The target is the cyanobacterial chromophore lyase CpcS/CpeS. The site lies mostly on its β-strands, where hydrophobic and charged side chains sit close together, and extends into nearby loops.

Target sequence: MSDTPAFPPEEIGAFLRFCAGEWMSLRSEFALGEAEAAGHEAGEGDEWHSSERGELVVTFLEPAAGHGPGGLRVGPRNSPQRELHFSSDGRFSSGAAGTPAEATLLEGEWELWPDGSLELRLQQEGREVRERIWFTKPNLRLRSTVERQGDGSPERASFSSEIRRVSRPAAGS

Starting nanobody (VHH): QLQLVESGGGLVQAGGSMRLSCAASRNIRFLVMGWHRQAPGKQRELVAKIYKTSTDYADSVKGRFTISRDNTKNTVYLQMNSLKVEDTAVYYCAAADLLTMLYYWGQGTQVTVSS

Computed backbone of the complex, before any changes:
């Protein structure tokens, strides 16, 4: 029997704990719909697409009094962090680290699907954002995000490929 | 990286009006923009938020405050009318990107309402 933890994570708390670590992230953004049109009107030929590479630090946040799924603190090591807080009722909130719950600008719903992917859903004033987060291997995480207009057409999208940094042992192998 | 700079704060008599501005360092078209405030000894609270043309307000300011935006100037405004002493606070501009869930704060501007 392997002593390795089950993969992929099968419940939300385990999923969030599995997210913790230091990741090398490559993130691509795509401007579609109105965002693409605005870029073309401004004379910015390649503004429909951009890419960014960087380190992402993810910390698991224990649930208060041990109840509920917990949360994540996410961000580059030397930049402002954000926190996501998950509730057992399928809700989450997102805000800057240290921001009281009543001061957050973003709230939504989460769902962990049978295929092992976590879905985050936000609705804001007739727009919908869906993000899927999944692991293809224990140390490879993917995130796909699409923002849709009220008519369902895509406005913006992003895709992130993230490889977990594995600490090099102090002792040789 | 997004920088937010507030301006327009100061001293005003109760019943008066004041307009705050928040200049962003880049395009705010797809950001949820908001104003928060923090009175002495209290937690920071959401005052108003705007996304495209949709707005939302704290009950304590409805009918007196109006949030608006000018995407061509990357600027968000808070028009504050019928000011009360209890509106005295540091007012902070904030932004959140729906796509990335990134969240940004300004450094704040003081508003003091005297009786």
């Amino acid at each position: 029997m392997s002593d390795t933890p089950a993969f992929p994570p099968e419940e939300i708390g385990a999923f969030l704990r599995f997210c913790a670590g230091e990741w090398m992230s490559l993130r691509s953004e795509f401007a579609l719909g109105e965002a693409e049109a605005a870029g073309h009107e401004a004379g910015e030929g390649d503004e429909w697409h951009s890419s960014e590479r960087g380190e992402l630090v993810v910390t698991f946040l224990e649930p208060a009094a041990g109840h509920g799924p917990g949360g994540l603190r996410v961000g580059p090591r030397n930049s402002p962090q954000r926190e996501l807080h998950f509730s057992s009722d399928g809700r989450f909130s997102s805000g800057a680290a240290g921001t009281p719950a009543e001061a957050t600008l973003l709230e939504g719903e989460w769902e962990l699907w049978p295929d092992g992917s976590l879905e985050l859903r936000l609705q804001q004033e007739g727009r919908e954002v869906r993000e899927r987060i999944w692991f293809t291997k224990p140390n490879l995480r993917l995130r796909s995000t699409v923002e849709r207009q009220g008519d369902g057409s895509p406005e913006r999208a992003s895709f992130s490929s993230e490889i977990r940094r594995v600490s090099r042992p102090a002792a040789g192998s | 990286q997004l920088q937010l700079v507030e301006s327009g704060g100061g001293l005003v008599q109760a019943g008066g009006s004041m307009r705050l501005s928040c200049a962003a360092s880049r395009n705010i078209r797809f950001l949820v923009m908001g104003w928060h405030r923090q009175a002495p000894g209290k937690q920071r609270e959401l005052v108003a938020k705007i996304y495209k043309t949709s707005t939302d307000y704290a009950d304590s300011v409805k009918g007196r405050f109006t949030i608006s935006r000018d995407n061509t100037k990357n600027t968000v405004y808070l028009q504050m009318n019928s000011l009360k002493v209890e509106d005295t606070a540091v007012y902070y501009c904030a932004a959140a990107d729906l796509l990335t869930m990134l969240y940004y704060w300004g450094q704040g501007t003081q508003v003091t309402v005297s009786s």

All structures and binding outcomes here were computed, and none came from an assay. Numbering is sequential along each chain rather than by antibody convention, and every mutation is in the binder.

## Variant 1

Arg29Leu, Lys52Glu and Ala95Gln came together. In CDR1, Arg29 had formed a salt bridge with target Glu34; CDR2's Lys52 lay against target Arg127, and CDR3's Ala95 grazed target Leu105.

The combination yielded a looser predicted binder than the starting design. It could not be placed reliably, so the lost salt bridge was only one possible cause.

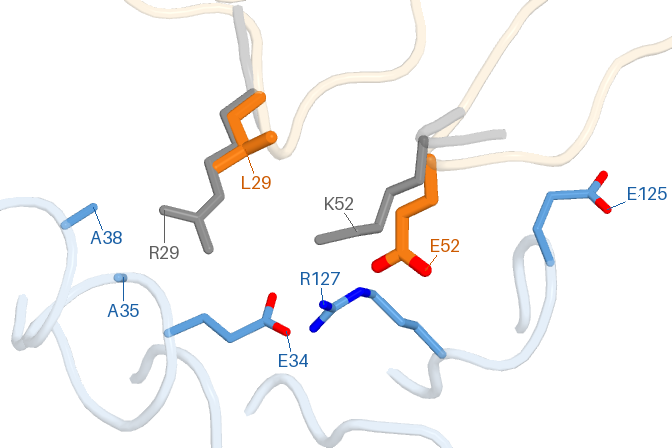
Lys52Glu and Arg29Leu laid onto the earlier pose near target Glu34 and Arg127, with old side chains gray, new ones orange and target residues blue. These views use one predicted model apiece and draw its polar contacts as dashes; only those that persist from model to model count as bonds in the text.

## Variant 2

Leu99Thr shortened a CDR3 side chain that had rested on target Thr145, Arg156, Ala157 and Ser158.

The mutant was expected to bind less avidly than the current lead, still the starting design. No dependable pose emerged, but threonine probably covered this strand surface less well than leucine.

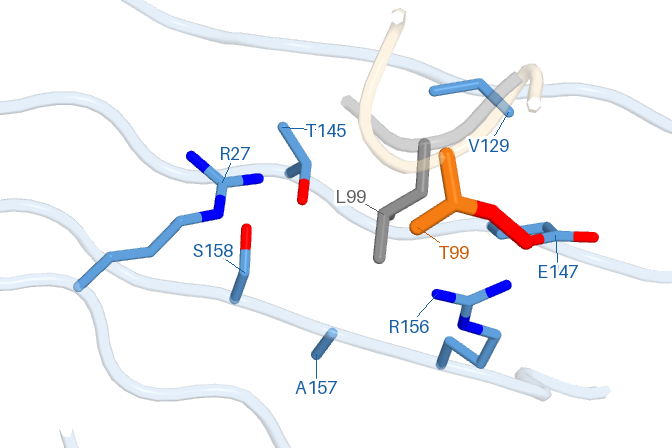
Leu99Thr beside target Thr145, Arg156 and Ala157.

## Variant 3

Leu99Asp put a charge on that same surface, while Lys52Trp removed the positive charge beside target Arg127.

Predicted affinity worsened, and the pose was uncertain. Losing leucine's packing would fit the threonine result, although the tryptophan could also have contributed.

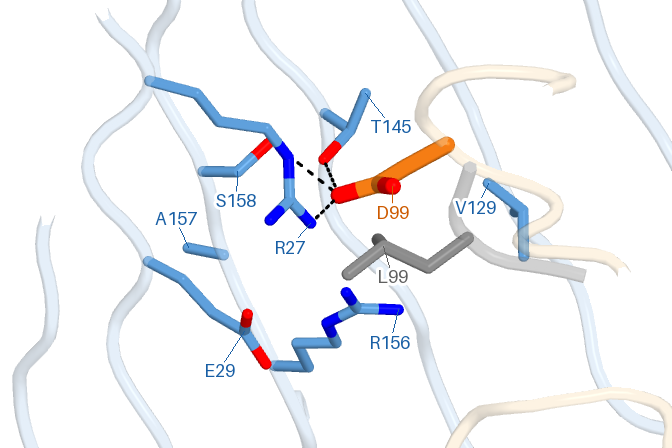
Leu99Asp near target Arg27, Glu29 and Thr145.

## Variant 4

Phe30Gly, Leu98Ile and Thr100Glu altered CDR1 and CDR3. Phe30 had touched target Ala35, Glu155 and Arg156, and Leu98 target Leu106 and Gln124. Thr100 lay against target Arg27, with a backbone hydrogen bond to target Arg82.

Computed affinity decreased relative to the current lead. Without a trustworthy pose, the loss could not be assigned to any one mutation.

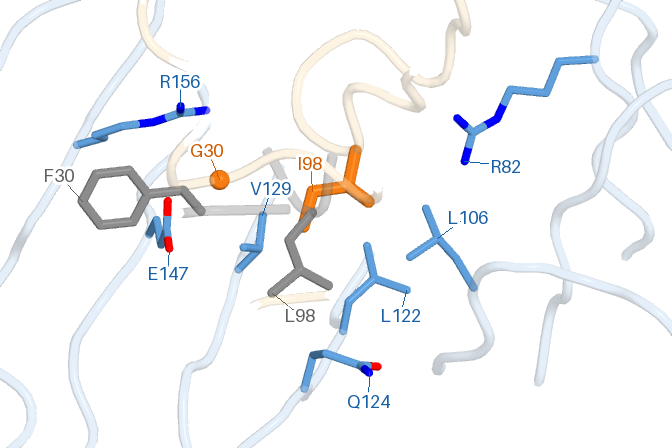
Leu98Ile and Phe30Gly with target Leu106, Gln124 and Arg156.

## Variant 5

Ala95Val, Leu98Ile and Met101Asp all fell in CDR3. Ala95 had been peripheral, Leu98 met target Leu106 and Gln124, and Met101 occupied the target's hydrophobic patch of Phe92, Leu106, Leu120 and Leu122.

Carrying these, the nanobody was predicted to bind like the current lead, which stayed. Val95 remained peripheral, Ile98 met target Val129, and Asp101 formed salt bridges with target Arg27, Arg82 and Arg143. Charge pairing may have offset the lost hydrophobic packing.

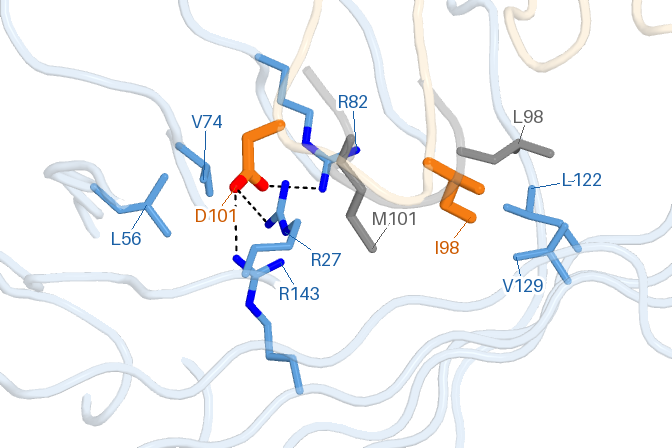
Met101Asp and Leu98Ile near target Arg27, Arg82, Val129 and Arg143, with the old binder laid onto the new pose.

## Variant 6

Phe30Asp replaced the ring that had leaned on target Ala35, Glu155 and Arg156.

The modelled grip was about as tight as before, and the mutation was not kept. Asp30 still touched target Arg156, whose positive charge perhaps balanced repulsion from target Glu155.

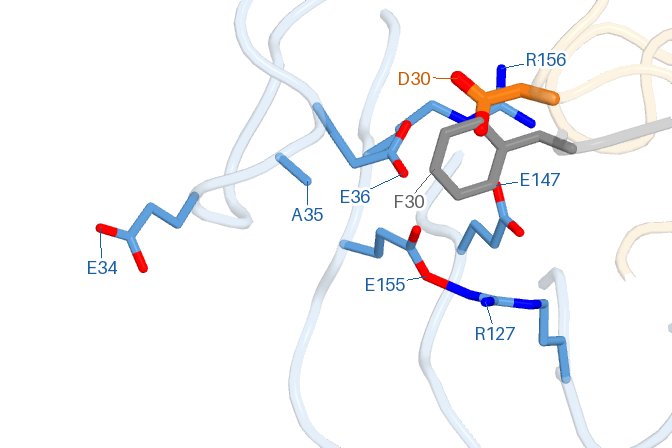
Phe30Asp beside target Ala35, Glu155 and Arg156.

## Variant 7

Tyr51Glu changed a CDR2 residue that had contacted target Gln124, Glu125 and Arg127 and hydrogen-bonded to target Arg127 and Glu147.

This yielded a predicted equivalent of the current lead, which again stayed. Glu51 kept contact with target Gln124 and Glu125, hydrogen-bonding to the latter's backbone despite their like charges. The tyrosine's hydrogen bonds therefore seemed dispensable.

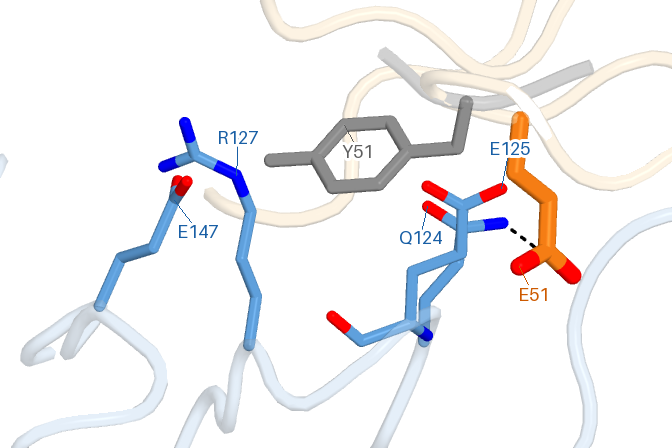
Tyr51Glu with target Gln124, Glu125, Arg127 and Glu147.

## Variant 8

Tyr51Leu removed those same hydrogen bonds, and Leu98Lys replaced the leucine against target Leu106 and Gln124.

The mutant was expected to bind more avidly and became the current lead. Leu51 rested on target Gln124 and Glu125, Lys98 reached target Val129, and binder Lys52 gained a backbone hydrogen bond to target Glu125. CDR2 may have seated better, but neither mutation was tested alone.

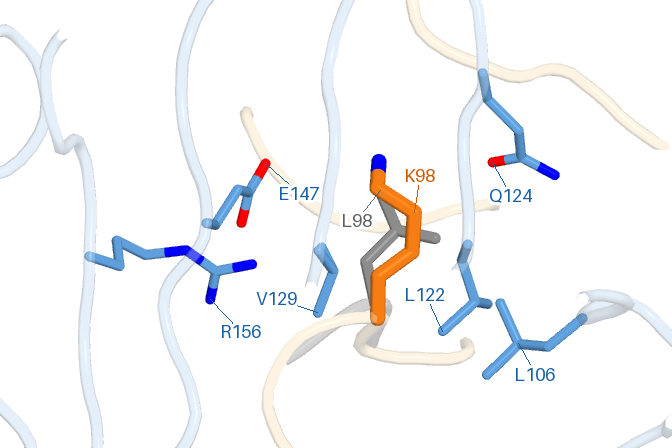
Leu98Lys among target Leu106, Gln124, Val129 and Glu147.

## Variant 9

Leu51Tyr restored the tyrosine where leucine had met target Gln124 and Glu125, and Thr100Glu replaced the threonine against target Arg27.

Predicted affinity worsened sharply. No reliable pose was available to explain why.

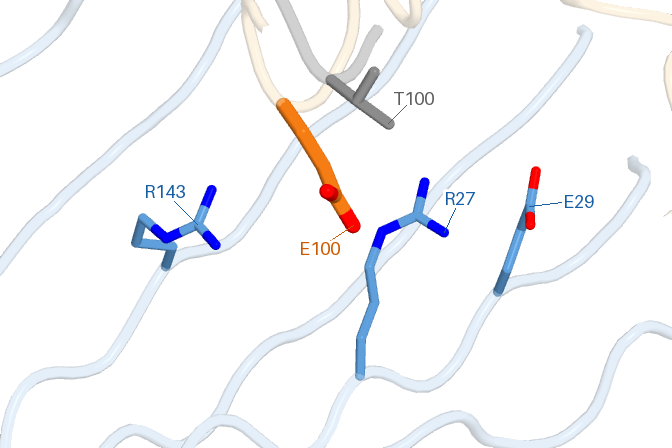
Thr100Glu near target Arg27, Glu29 and Arg143.

## Variant 10

Thr100Glu was next made alone, again replacing the threonine beside target Arg27.

Computed affinity fell far below the current lead's, so glutamate alone did substantial harm in this background. The pose was unresolved; possibly the loop could not position the carboxylate to pair with the arginine.

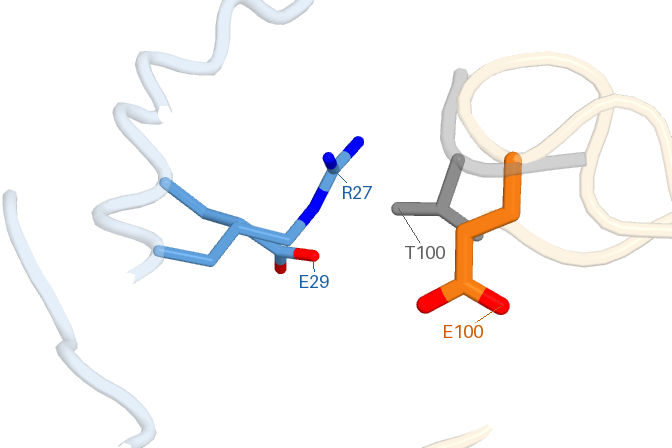
Thr100Glu with target Arg27 and Glu29.

## Variant 11

Ala96Leu, Lys98Leu and Thr100Glu were combined in CDR3. Ala96 had touched target Leu105 and Leu106, Lys98 target Val129, and Thr100 target Arg27.

Carrying all three, the nanobody was predicted to bind far better and became the current lead. The pose shifted: Leu96 met target Leu106 and Gln124, and Leu98 lay across target Arg127, Val129 and Glu147. Glu100 formed a salt bridge with target Arg27 and a backbone hydrogen bond to target Arg82, while binder Lys49 paired with target Glu125.

Every earlier variant with Glu100 had lost ground, and all had lacked both leucines. Their packing plausibly set the loop where glutamate could be accommodated.

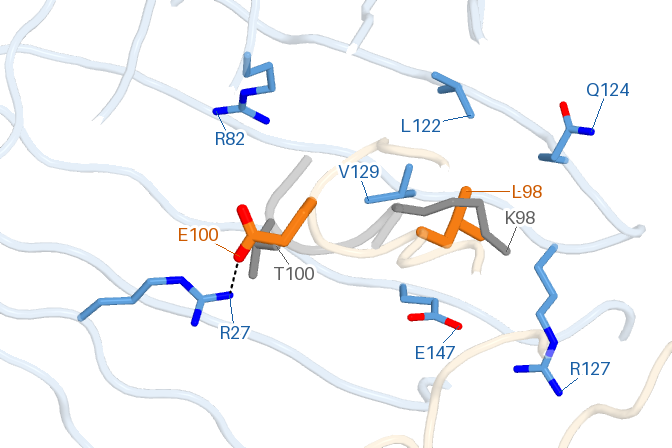
Lys98Leu and Thr100Glu with target Arg27, Arg82, Arg127 and Val129.

## Variant 12

Leu98Phe, Leu99Tyr and Tyr103Arg followed. Leu98 had lain on target Arg127, Val129 and Glu147; Leu99 on target Glu29, Thr145, Arg156 and Ala157; and Tyr103, also in CDR3, on target Thr104 and Leu106.

The predicted grip was far looser than the current lead's, with no credible pose. The new rings may have crowded the strands, or arginine may have replaced the tyrosine's packing poorly.

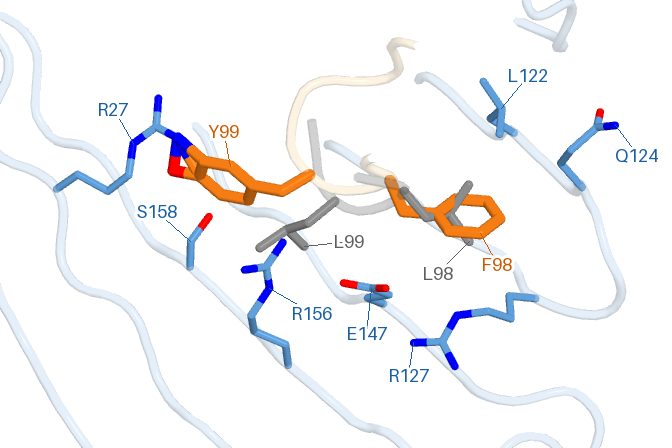
Leu99Tyr and Leu98Phe near target Arg127, Glu147 and Arg156.

## Variant 13

Leu99Tyr was paired with Tyr103Leu, exchanging residue types between the contacts at target Thr145 and target Leu106.

This yielded a much looser predicted binder. Tyr99 kept much of leucine's packing and hydrogen-bonded to target Arg27 and Ser158, while Leu103 held target Thr104 but lost Leu106. These contacts did not readily explain so large a drop, although every variant replacing Leu99 had fared worse.

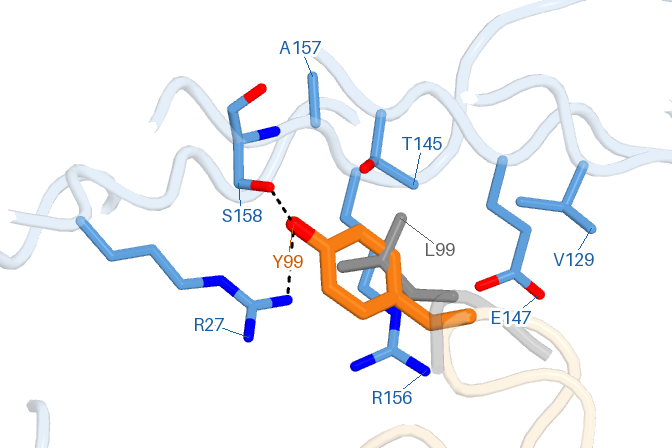
Leu99Tyr beside target Arg27, Thr145 and Ser158.

## Variant 14

Leu31Trp changed a CDR1 residue that had only brushed target Arg156. Alongside it, Met101Tyr replaced the methionine against target Phe92, Leu122 and Val129.

The mutant was expected to bind far less avidly than the current lead. Trp31 stayed marginal, while Tyr101 lost target Phe92, met target Leu120 and hydrogen-bonded to target Glu131. A rigid, polar-tipped ring may have suited this patch poorly, though an effect of the tryptophan could not be excluded.

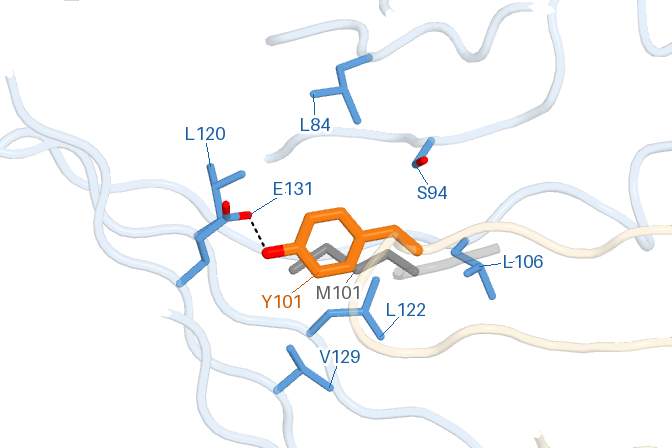
Met101Tyr among target Leu120, Leu122, Val129 and Glu131.

## Variant 15

Val32Ser replaced a CDR1 valine that had rested against target Glu125.

Predicted affinity improved, and the mutation was kept. Ser32 hydrogen-bonded to that glutamate, probably a better match for a carboxylate than valine's methyl groups. Binder Leu99 also gained a backbone hydrogen bond to target Glu147.

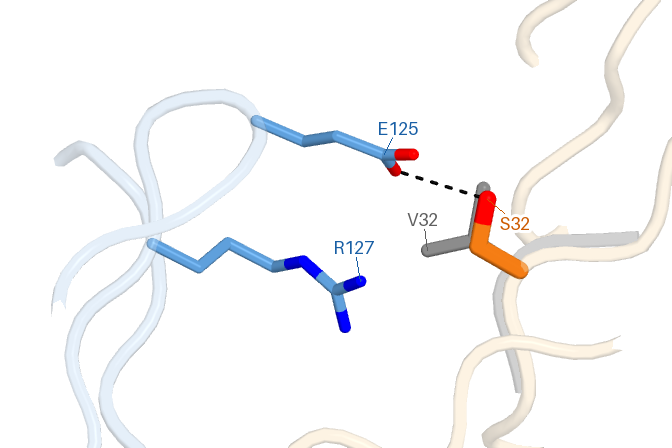
Val32Ser beside target Glu125 and Arg127.

## The resulting interface

Variant 15 was the best overall, predicted to bind far better than the start. It carried Val32Ser, Tyr51Leu, Ala96Leu and Thr100Glu, with position 98 back to leucine.

Final sequence: QLQLVESGGGLVQAGGSMRLSCAASRNIRFLSMGWHRQAPGKQRELVAKILKTSTDYADSVKGRFTISRDNTKNTVYLQMNSLKVEDTAVYYCAALDLLEMLYYWGQGTQVTVSS

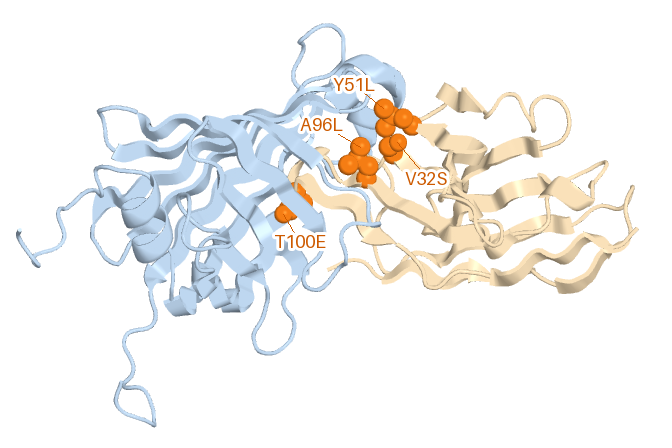
The whole final complex, target pale blue and binder pale orange, with side chains that differ from the start as orange spheres.

The predictions favored an interface carried by a largely aliphatic CDR3: leucines at 96, 98 and 99 against the strands, Met101 in the hydrophobic patch, and Tyr103 over target Thr104 and Leu106. Polar partners surrounded this core, with Asp97 meeting target Arg156, Lys52 meeting target Glu155, and Ser32 and Lys49 sharing target Glu125. Glu100, paired with target Arg27, was favored only alongside Leu96 and Leu98.

Binder positions 30 and 51 were more forgiving, each accepting an acid in the starting background. The predictions argued against replacing Leu99, against adding Glu100 without the accompanying leucines and, less certainly because the mutations came in groups, against aromatic rings at 98, 99 or 101.